Biochemist: What is the target, and what does the binder start from?

Structural biologist: The target is a carrier domain-containing protein from Streptomycetaceae, possibly just one domain of it, and the binder is a nanobody of 121 residues. Every structure and outcome here is computed, and none is measured.

Biochemist: Here are the sequences, each numbered straight along its chain, with no antibody numbering scheme.

Target: MTTPTSTARILRGALAQAAGADPDTLPEDGHLEHDLGIDSLALHELVVGLEQQLTVTVPDEEVGRLATVADLRDLLARLGHPTGTDPE

Starting nanobody: QVQLQESGGGLVQAGGSLRLSCTYSGQSISYYHMGWFRQAPGKERETVATIGKESGYTQYADAVKGRFTISRDNAKDTVYLEMNSLKPEDTAVYYCASFHRGGGGNVILNWGQGTQVTVSS

A model of the two together, with the target as the first chain:
Amino acid sequence: MTTPTSTARILRGALAQAAGADPDTLPEDGHLEHDLGIDSLALHELVVGLEQQLTVTVPDEEVGRLATVADLRDLLARLGHPTGTDPE
Amino acid sequence: QVQLQESGGGLVQAGGSLRLSCTYSGQSISYYHMGWFRQAPGKERETVATIGKESGYTQYADAVKGRFTISRDNAKDTVYLEMNSLKPEDTAVYYCASFHRGGGGNVILNWGQGTQVTVSS
């Protein structure tokens, strides 16, 4: 069972790995390709990793609609894994 | 209620050292990237050093690399700036800040009040 805090950590780690970057250098939000440097191949690998870690299935057409970090958070929430937000 | 408070500033001779501290009241610093910034009279505020919330990734302005060290102690909700080999050019008001990284750059969430550092020749 994942918690919102652990899901947020899982997502940030997956984003960092897909971007090939230290998690502390990534934007909190932004465009996956333009702001984080995650191209379509890296995005598909990111999604596969999330599926495995969270035990979810993401339809291929949903992957094609992902453009931003917020889109990923929204998708995970719809699949039962809300991330929550860090305190302001 | 939520405030950053700097301390440790003062007057120091060139070549000397100071340690600045910044404590975050009312909230844990573990949720934020943290940074030290400075503003000299007549100049724009500039980034001095930053430290990340996840891995503790650090970045430094070229002018201070090798002389200044940023660190954080999440248990005490405090971030530090060790300043060594101080030069008159380091004279400024030093500010602590919490921030997030945005797509177009860092987004400052809170500023401290500032602490004066004066380096005499």

Where is the site?

Structural biologist: It centres on an acidic stretch of helix and loop, from target D22 to about E28, with R12 nearby and D86 and P87 in the tail. The nanobody's CDR2 gathers around D24, CDR3 runs alongside T25 to E28, and CDR1 reaches the tail.

Biochemist: The first step is E54W, in CDR2. What happens?

Structural biologist: The modelled interface improves, and this becomes the running best. The glutamate lies against target R12, P23 and D24. Tryptophan extends to A8 and R9, keeps the backbone hydrogen bond to D24, and adds hydrogen bonds to R9 and E28. Its broad ring probably suits the proline and the arginine stems, outweighing contacts lost at binder Y32 and H100.

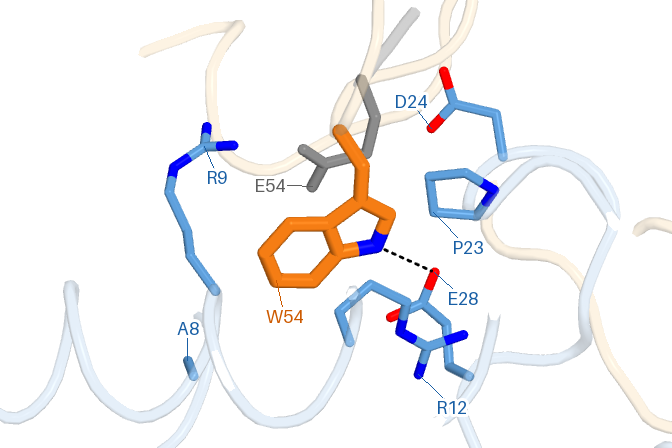
E54W is shown near target A8, R9, R12, P23, D24 and E28, with the old side chain gray, the new one orange and the target's residues blue. The close-ups each come from a single predicted structure, whose polar contacts are dashed; a bond that most other predictions lack is treated as absent in the text.

Biochemist: What about Y31H+G103P, in CDR1 and CDR3?

Structural biologist: Together they improve the modelled interface, and both are carried forward. Binder Y31 rests on target P87, whereas histidine only grazes T85. At 103, glycine skims target P27, while proline settles against D35 and may stiffen the loop. This step cannot divide the credit between them.

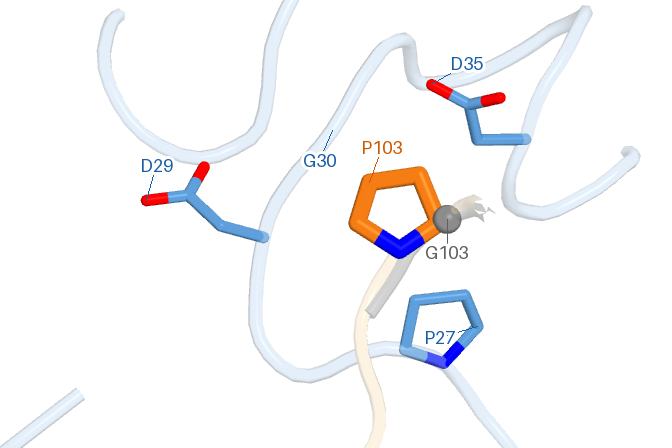
G103P is shown with target P27, D29, G30 and D35.

Biochemist: And W54S+P103G, in CDR2 and CDR3?

Structural biologist: The modelled interface deteriorates sharply, so both are discarded. The prediction can no longer place the nanobody reliably. The pair removes the ring covering target A8, R9, R12 and P23 along with the proline against D35, and either loss could matter.

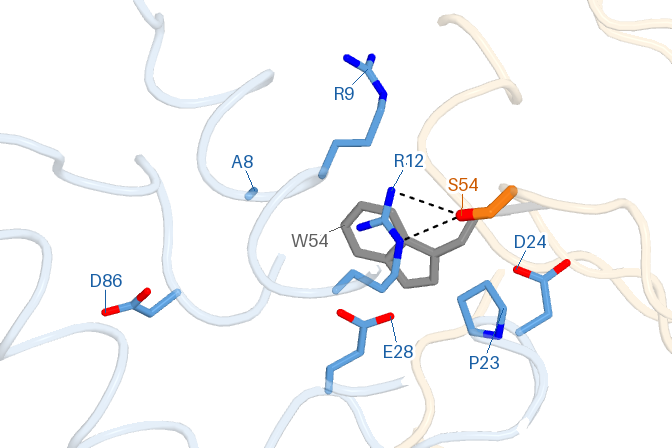
W54S is shown with target A8, R9, R12, P23, D24, E28 and D86.

Biochemist: How does H33R fare in CDR1?

Structural biologist: It brings a large deterioration in the modelled interface, and H33 stays. Histidine sits against target D24 and hydrogen-bonds to E28, while the arginine variant has no dependable placement. A positive charge looks attractive between those acids, but I suspect the longer side chain does not fit.

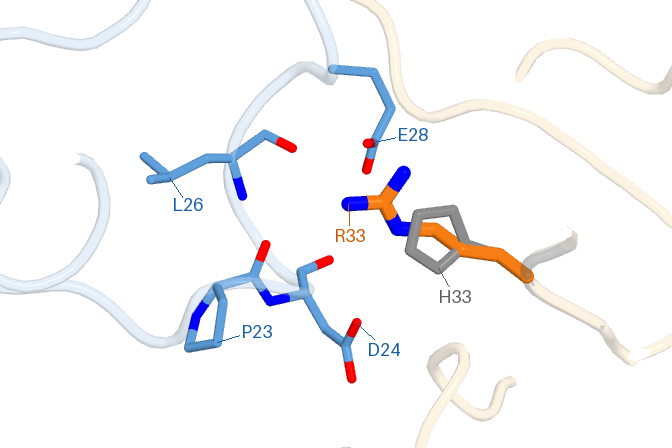
H33R is laid onto the earlier design's pose, beside target P23, D24, L26 and E28.

Biochemist: What does W54S do by itself?

Structural biologist: The modelled interface deteriorates, so tryptophan remains. Serine still touches target P23 and hydrogen-bonds to D24, but gives up A8, R9, R12 and E28, which argues for a large side chain here. The setback is smaller than with W54S+P103G, suggesting that binder P103 also helps, at least when the ring is absent.

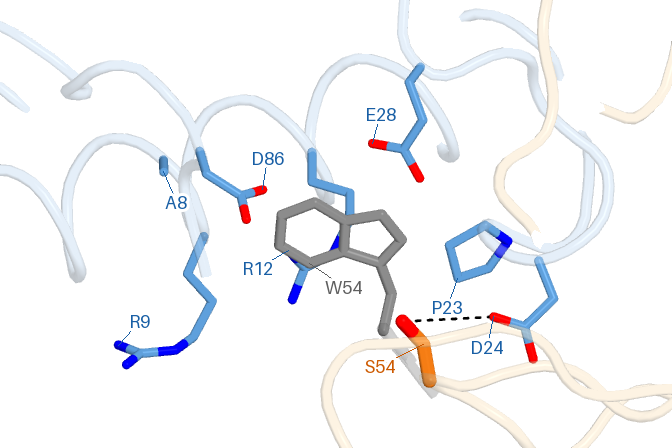
W54S is shown among target A8, R9, R12, P23, D24, E28 and D86.

Biochemist: Next is G56S, also in CDR2.

Structural biologist: The modelled interface is essentially unchanged, and the running best keeps glycine. Either residue hydrogen-bonds to target D24 through its backbone, so a small side chain seems tolerated. Binder H100 picks up contact with E28, to no clear benefit.

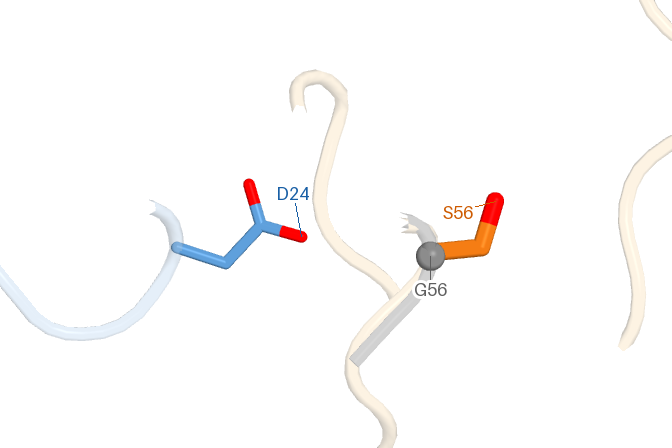
G56S is shown beside target D24.

Biochemist: What comes of S55Q+R101K, in CDR2 and CDR3?

Structural biologist: A steep deterioration of the modelled interface, and neither is kept. Binder S55 hydrogen-bonds to target D22 and D24, while R101 bonds to the backbones of D24 and E28 and leans on T25. The variant has no trustworthy binding position. Glutamine may be too long for serine's place, or lysine a poor substitute for arginine, but the two effects cannot be separated.

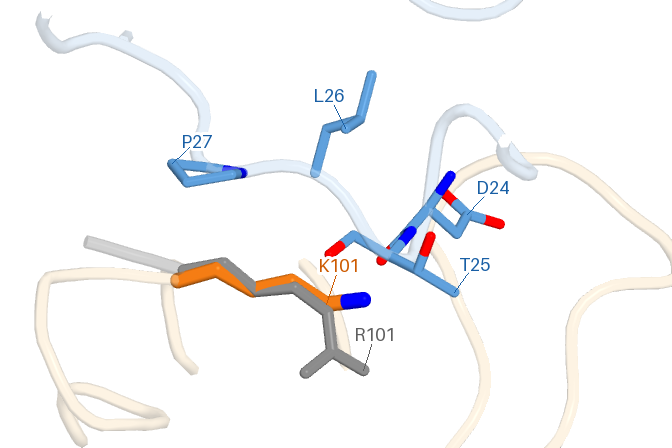
R101K is laid onto the earlier design's pose, beside target D24, T25, L26 and P27.

Biochemist: And G102R, in CDR3?

Structural biologist: With arginine the modelled interface improves, giving a new running best. Glycine just brushes target P27. Arginine also makes only light contact, but reaches E28 and D29 too, and binder P103 now rests on P27. A positive charge near these acids plausibly helps, though no salt bridge appears in this model.

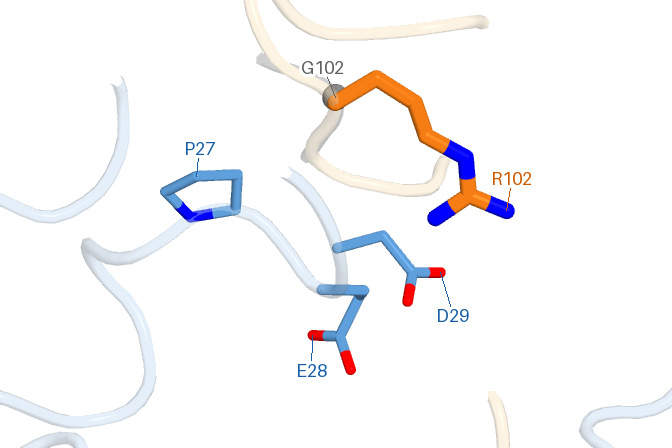
G102R is shown with target P27, E28 and D29.

Biochemist: Back in CDR2, what does G56I do?

Structural biologist: The modelled interface deteriorates badly, and the swap is dropped. Glycine's backbone bonds to target D24, whereas with isoleucine no convincing complex emerges. Since serine is tolerated, the likely trouble is a bulky, branched side chain crowding or distorting this turn.

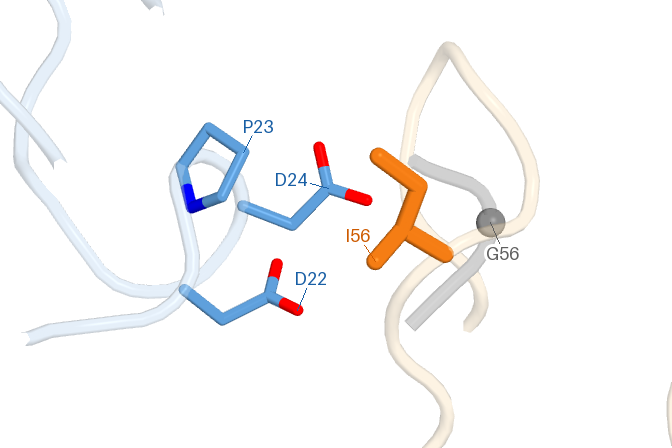
G56I is laid onto the earlier design's pose, near target D22, P23 and D24.

Biochemist: How about W54R+R102F, in CDR2 and CDR3?

Structural biologist: Here the modelled interface deteriorates greatly, leaving the running best as it is. The nanobody has no reliable docking position. Arginine at 54 would replace the ring with a positive charge beside target R9 and R12, and phenylalanine at 102 would remove one near E28 and D29. Both look unfavourable, but neither is isolated.

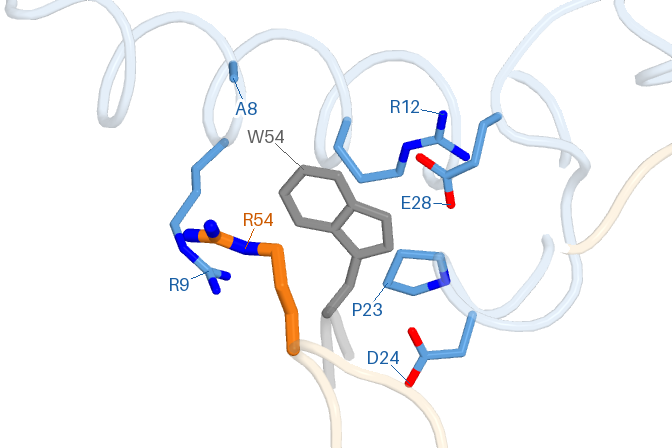
W54R is laid onto the earlier design's pose, among target A8, R9, R12, P23, D24 and E28.

Biochemist: What happens with R101L, in CDR3?

Structural biologist: The modelled interface holds about level, and arginine is retained. Leucine loses the hydrogen bond to the backbone of target D24, but lies along T25, L26 and P27 and preserves the backbone-to-backbone bond with E28. Extra nonpolar contact apparently compensates, so a charge is not essential here.

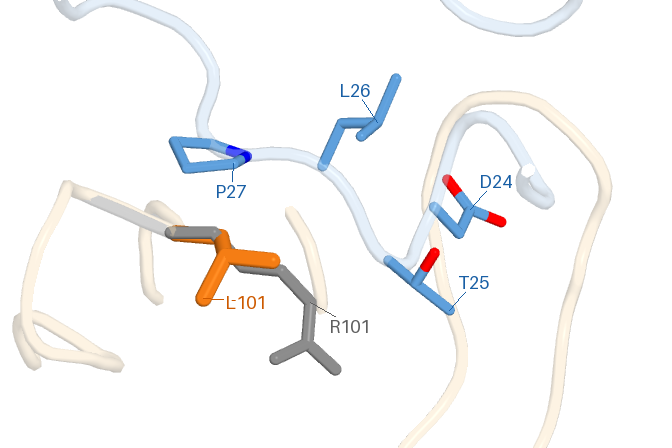
R101L is shown with target D24, T25, L26 and P27.

Biochemist: And H31F, in CDR1?

Structural biologist: It makes no real difference to the modelled interface, so histidine stays. In the running best, binder H31 rests against target P87, and phenylalanine does likewise. Either flat ring seems an adequate partner for the proline.

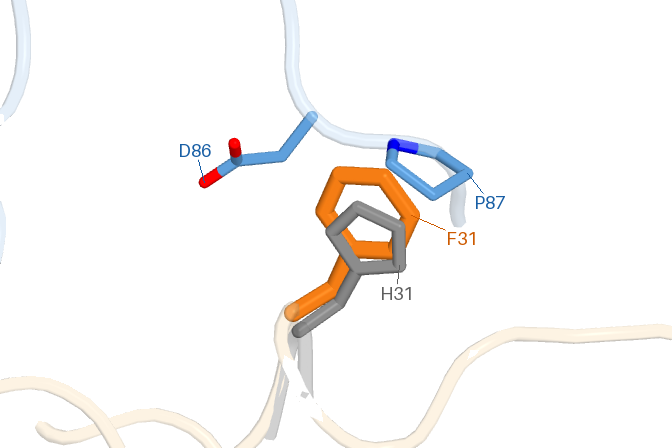
H31F is shown with target D86 and P87.

Biochemist: What does K53R do in CDR2?

Structural biologist: It improves the modelled interface and joins the running best. Lysine and arginine both form salt bridges with target E28 and D86 and a backbone hydrogen bond to D24, so the contacts do not explain the gain. Arginine's broader charged group may bridge the acids better, but that is conjecture.

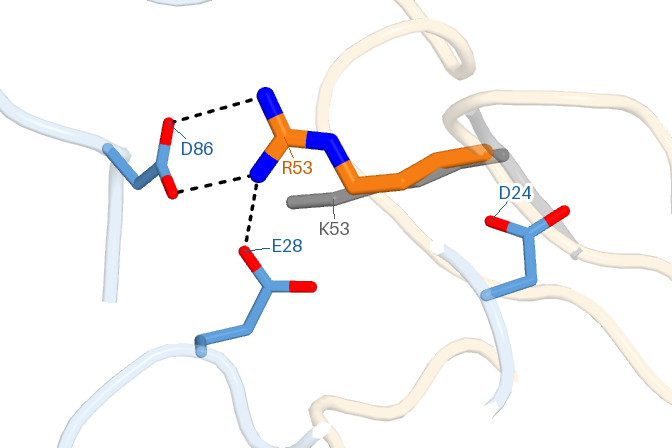
K53R is shown with target D24, E28 and D86.

Biochemist: Then Y32G, in CDR1?

Structural biologist: The modelled interface deteriorates, and tyrosine is kept. It only glances off target P87, and glycine makes no lasting contact. Binder Q27 also loses P87, although H100 gains E28. The ring may support the shape of CDR1 more than it grips the target.

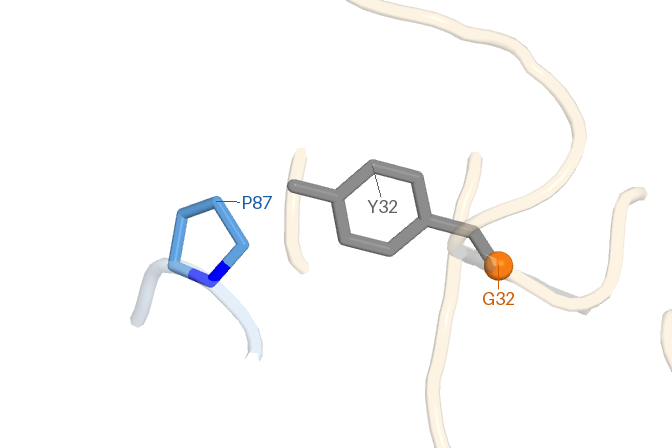
Y32G is shown near target P87.

Biochemist: What about R102G, in CDR3?

Structural biologist: Returning to glycine makes the modelled interface deteriorate, so it is not adopted. In the running best, binder R102 now forms a salt bridge with target D29, while glycine merely skims P27. Binder R101 loses its bond to the T25 backbone, and P103 leaves P27 and D29. New contacts from binder H31 to D86 and H100 to E28 evidently fall short of compensating.

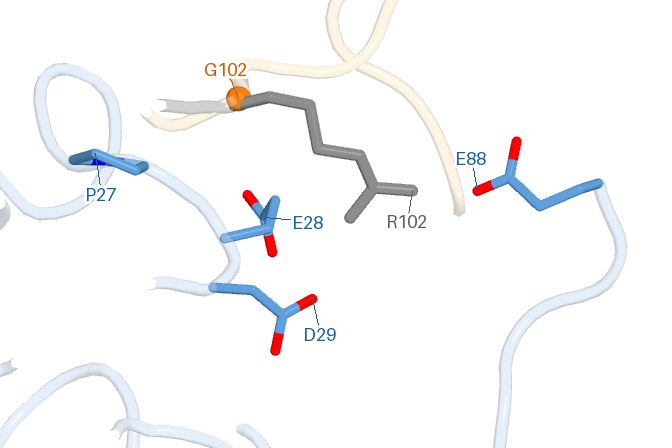
R102G is shown with target P27, E28, D29 and E88.

Biochemist: And R102S at the same position?

Structural biologist: Again the modelled interface deteriorates, and arginine stays. Serine hardly reaches target P27 and cannot replace the salt bridge to D29. Binder R101 gains L26 but loses its bond to T25, while P103 loses D29 and Q27 loses P87. Taken with glycine, this suggests that arginine's reach and charge help seat the neighbouring loop.

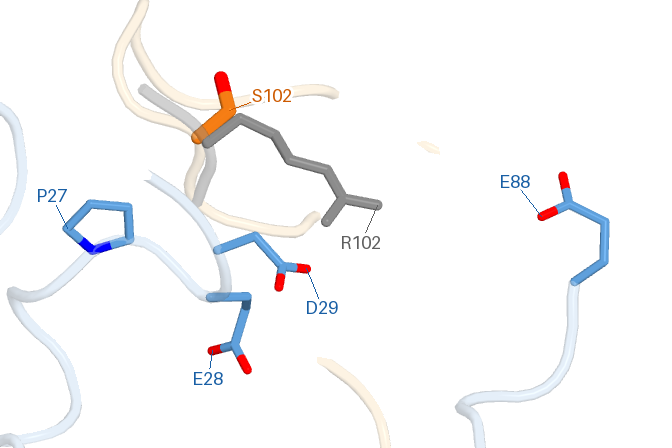
R102S is shown with target P27, E28, D29 and E88.

Biochemist: How does Y32N fare, in CDR1?

Structural biologist: The modelled interface deteriorates, and the swap is set aside. Tyrosine's faint touch on target P87 gives way to no persistent contact. So small a loss hardly explains the result, but asparagine and glycine both lack the ring, which fits a supporting role for it.

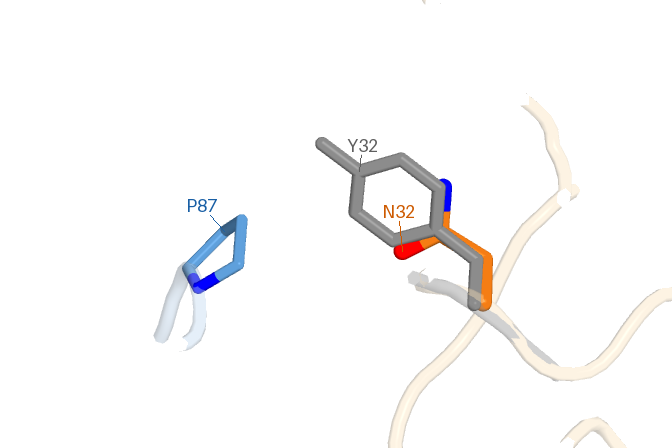
Y32N is shown near target P87.

Biochemist: Which design comes out best overall?

Structural biologist: The one carrying Y31H+K53R+E54W+G102R+P103, with that proline coming from G103P. Its modelled interface is greatly improved over the start, and is predicted with confidence.

Its sequence is: QVQLQESGGGLVQAGGSLRLSCTYSGQSISHYHMGWFRQAPGKERETVATIGRWSGYTQYADAVKGRFTISRDNAKDTVYLEMNSLKPEDTAVYYCASFHRRPGGNVILNWGQGTQVTVSS

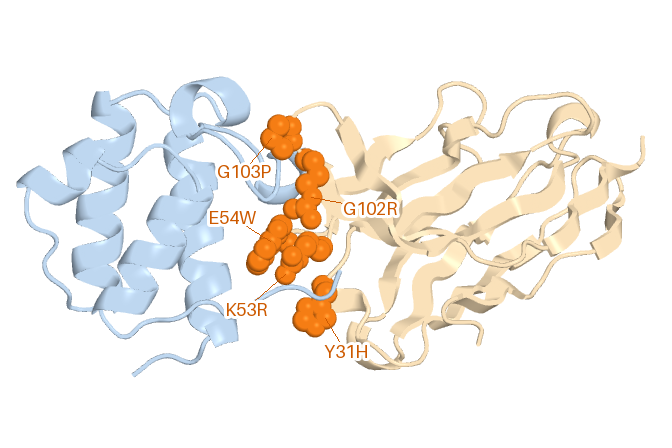
The whole final complex is shown with the target pale blue, the binder pale orange and the side chains that differ from the start as orange spheres.

Biochemist: So what does this target want from a binder?

Structural biologist: The predictions favor a CDR2 wrapped around target D24, held by backbone hydrogen bonds from binder positions 53 to 57. Within it, they favor arginine at 53 for target E28 and D86, tryptophan at 54 over A8, R9, R12 and P23, and glycine or serine at 56. Binder S55 and Y57 also engage D22 and D24, though neither is changed alone.

In CDR3, they favor arginine at 102 for target D29 and, less certainly, proline at 103 against P27, D29 and D35. Position 101 takes arginine or leucine, both keeping the backbone bond to E28. In CDR1, they favor histidine at 33, tyrosine at 32, and a ring such as histidine or phenylalanine at 31.

They disfavor shrinking 32, 54 or 102, putting a bulky branched residue at 56, and the pairs S55Q+R101K and W54R+R102F. Although the site is acidic, positive charge is predicted to help only where it suits the local shape: arginine is favored at 53 and 102, but should be avoided at 33.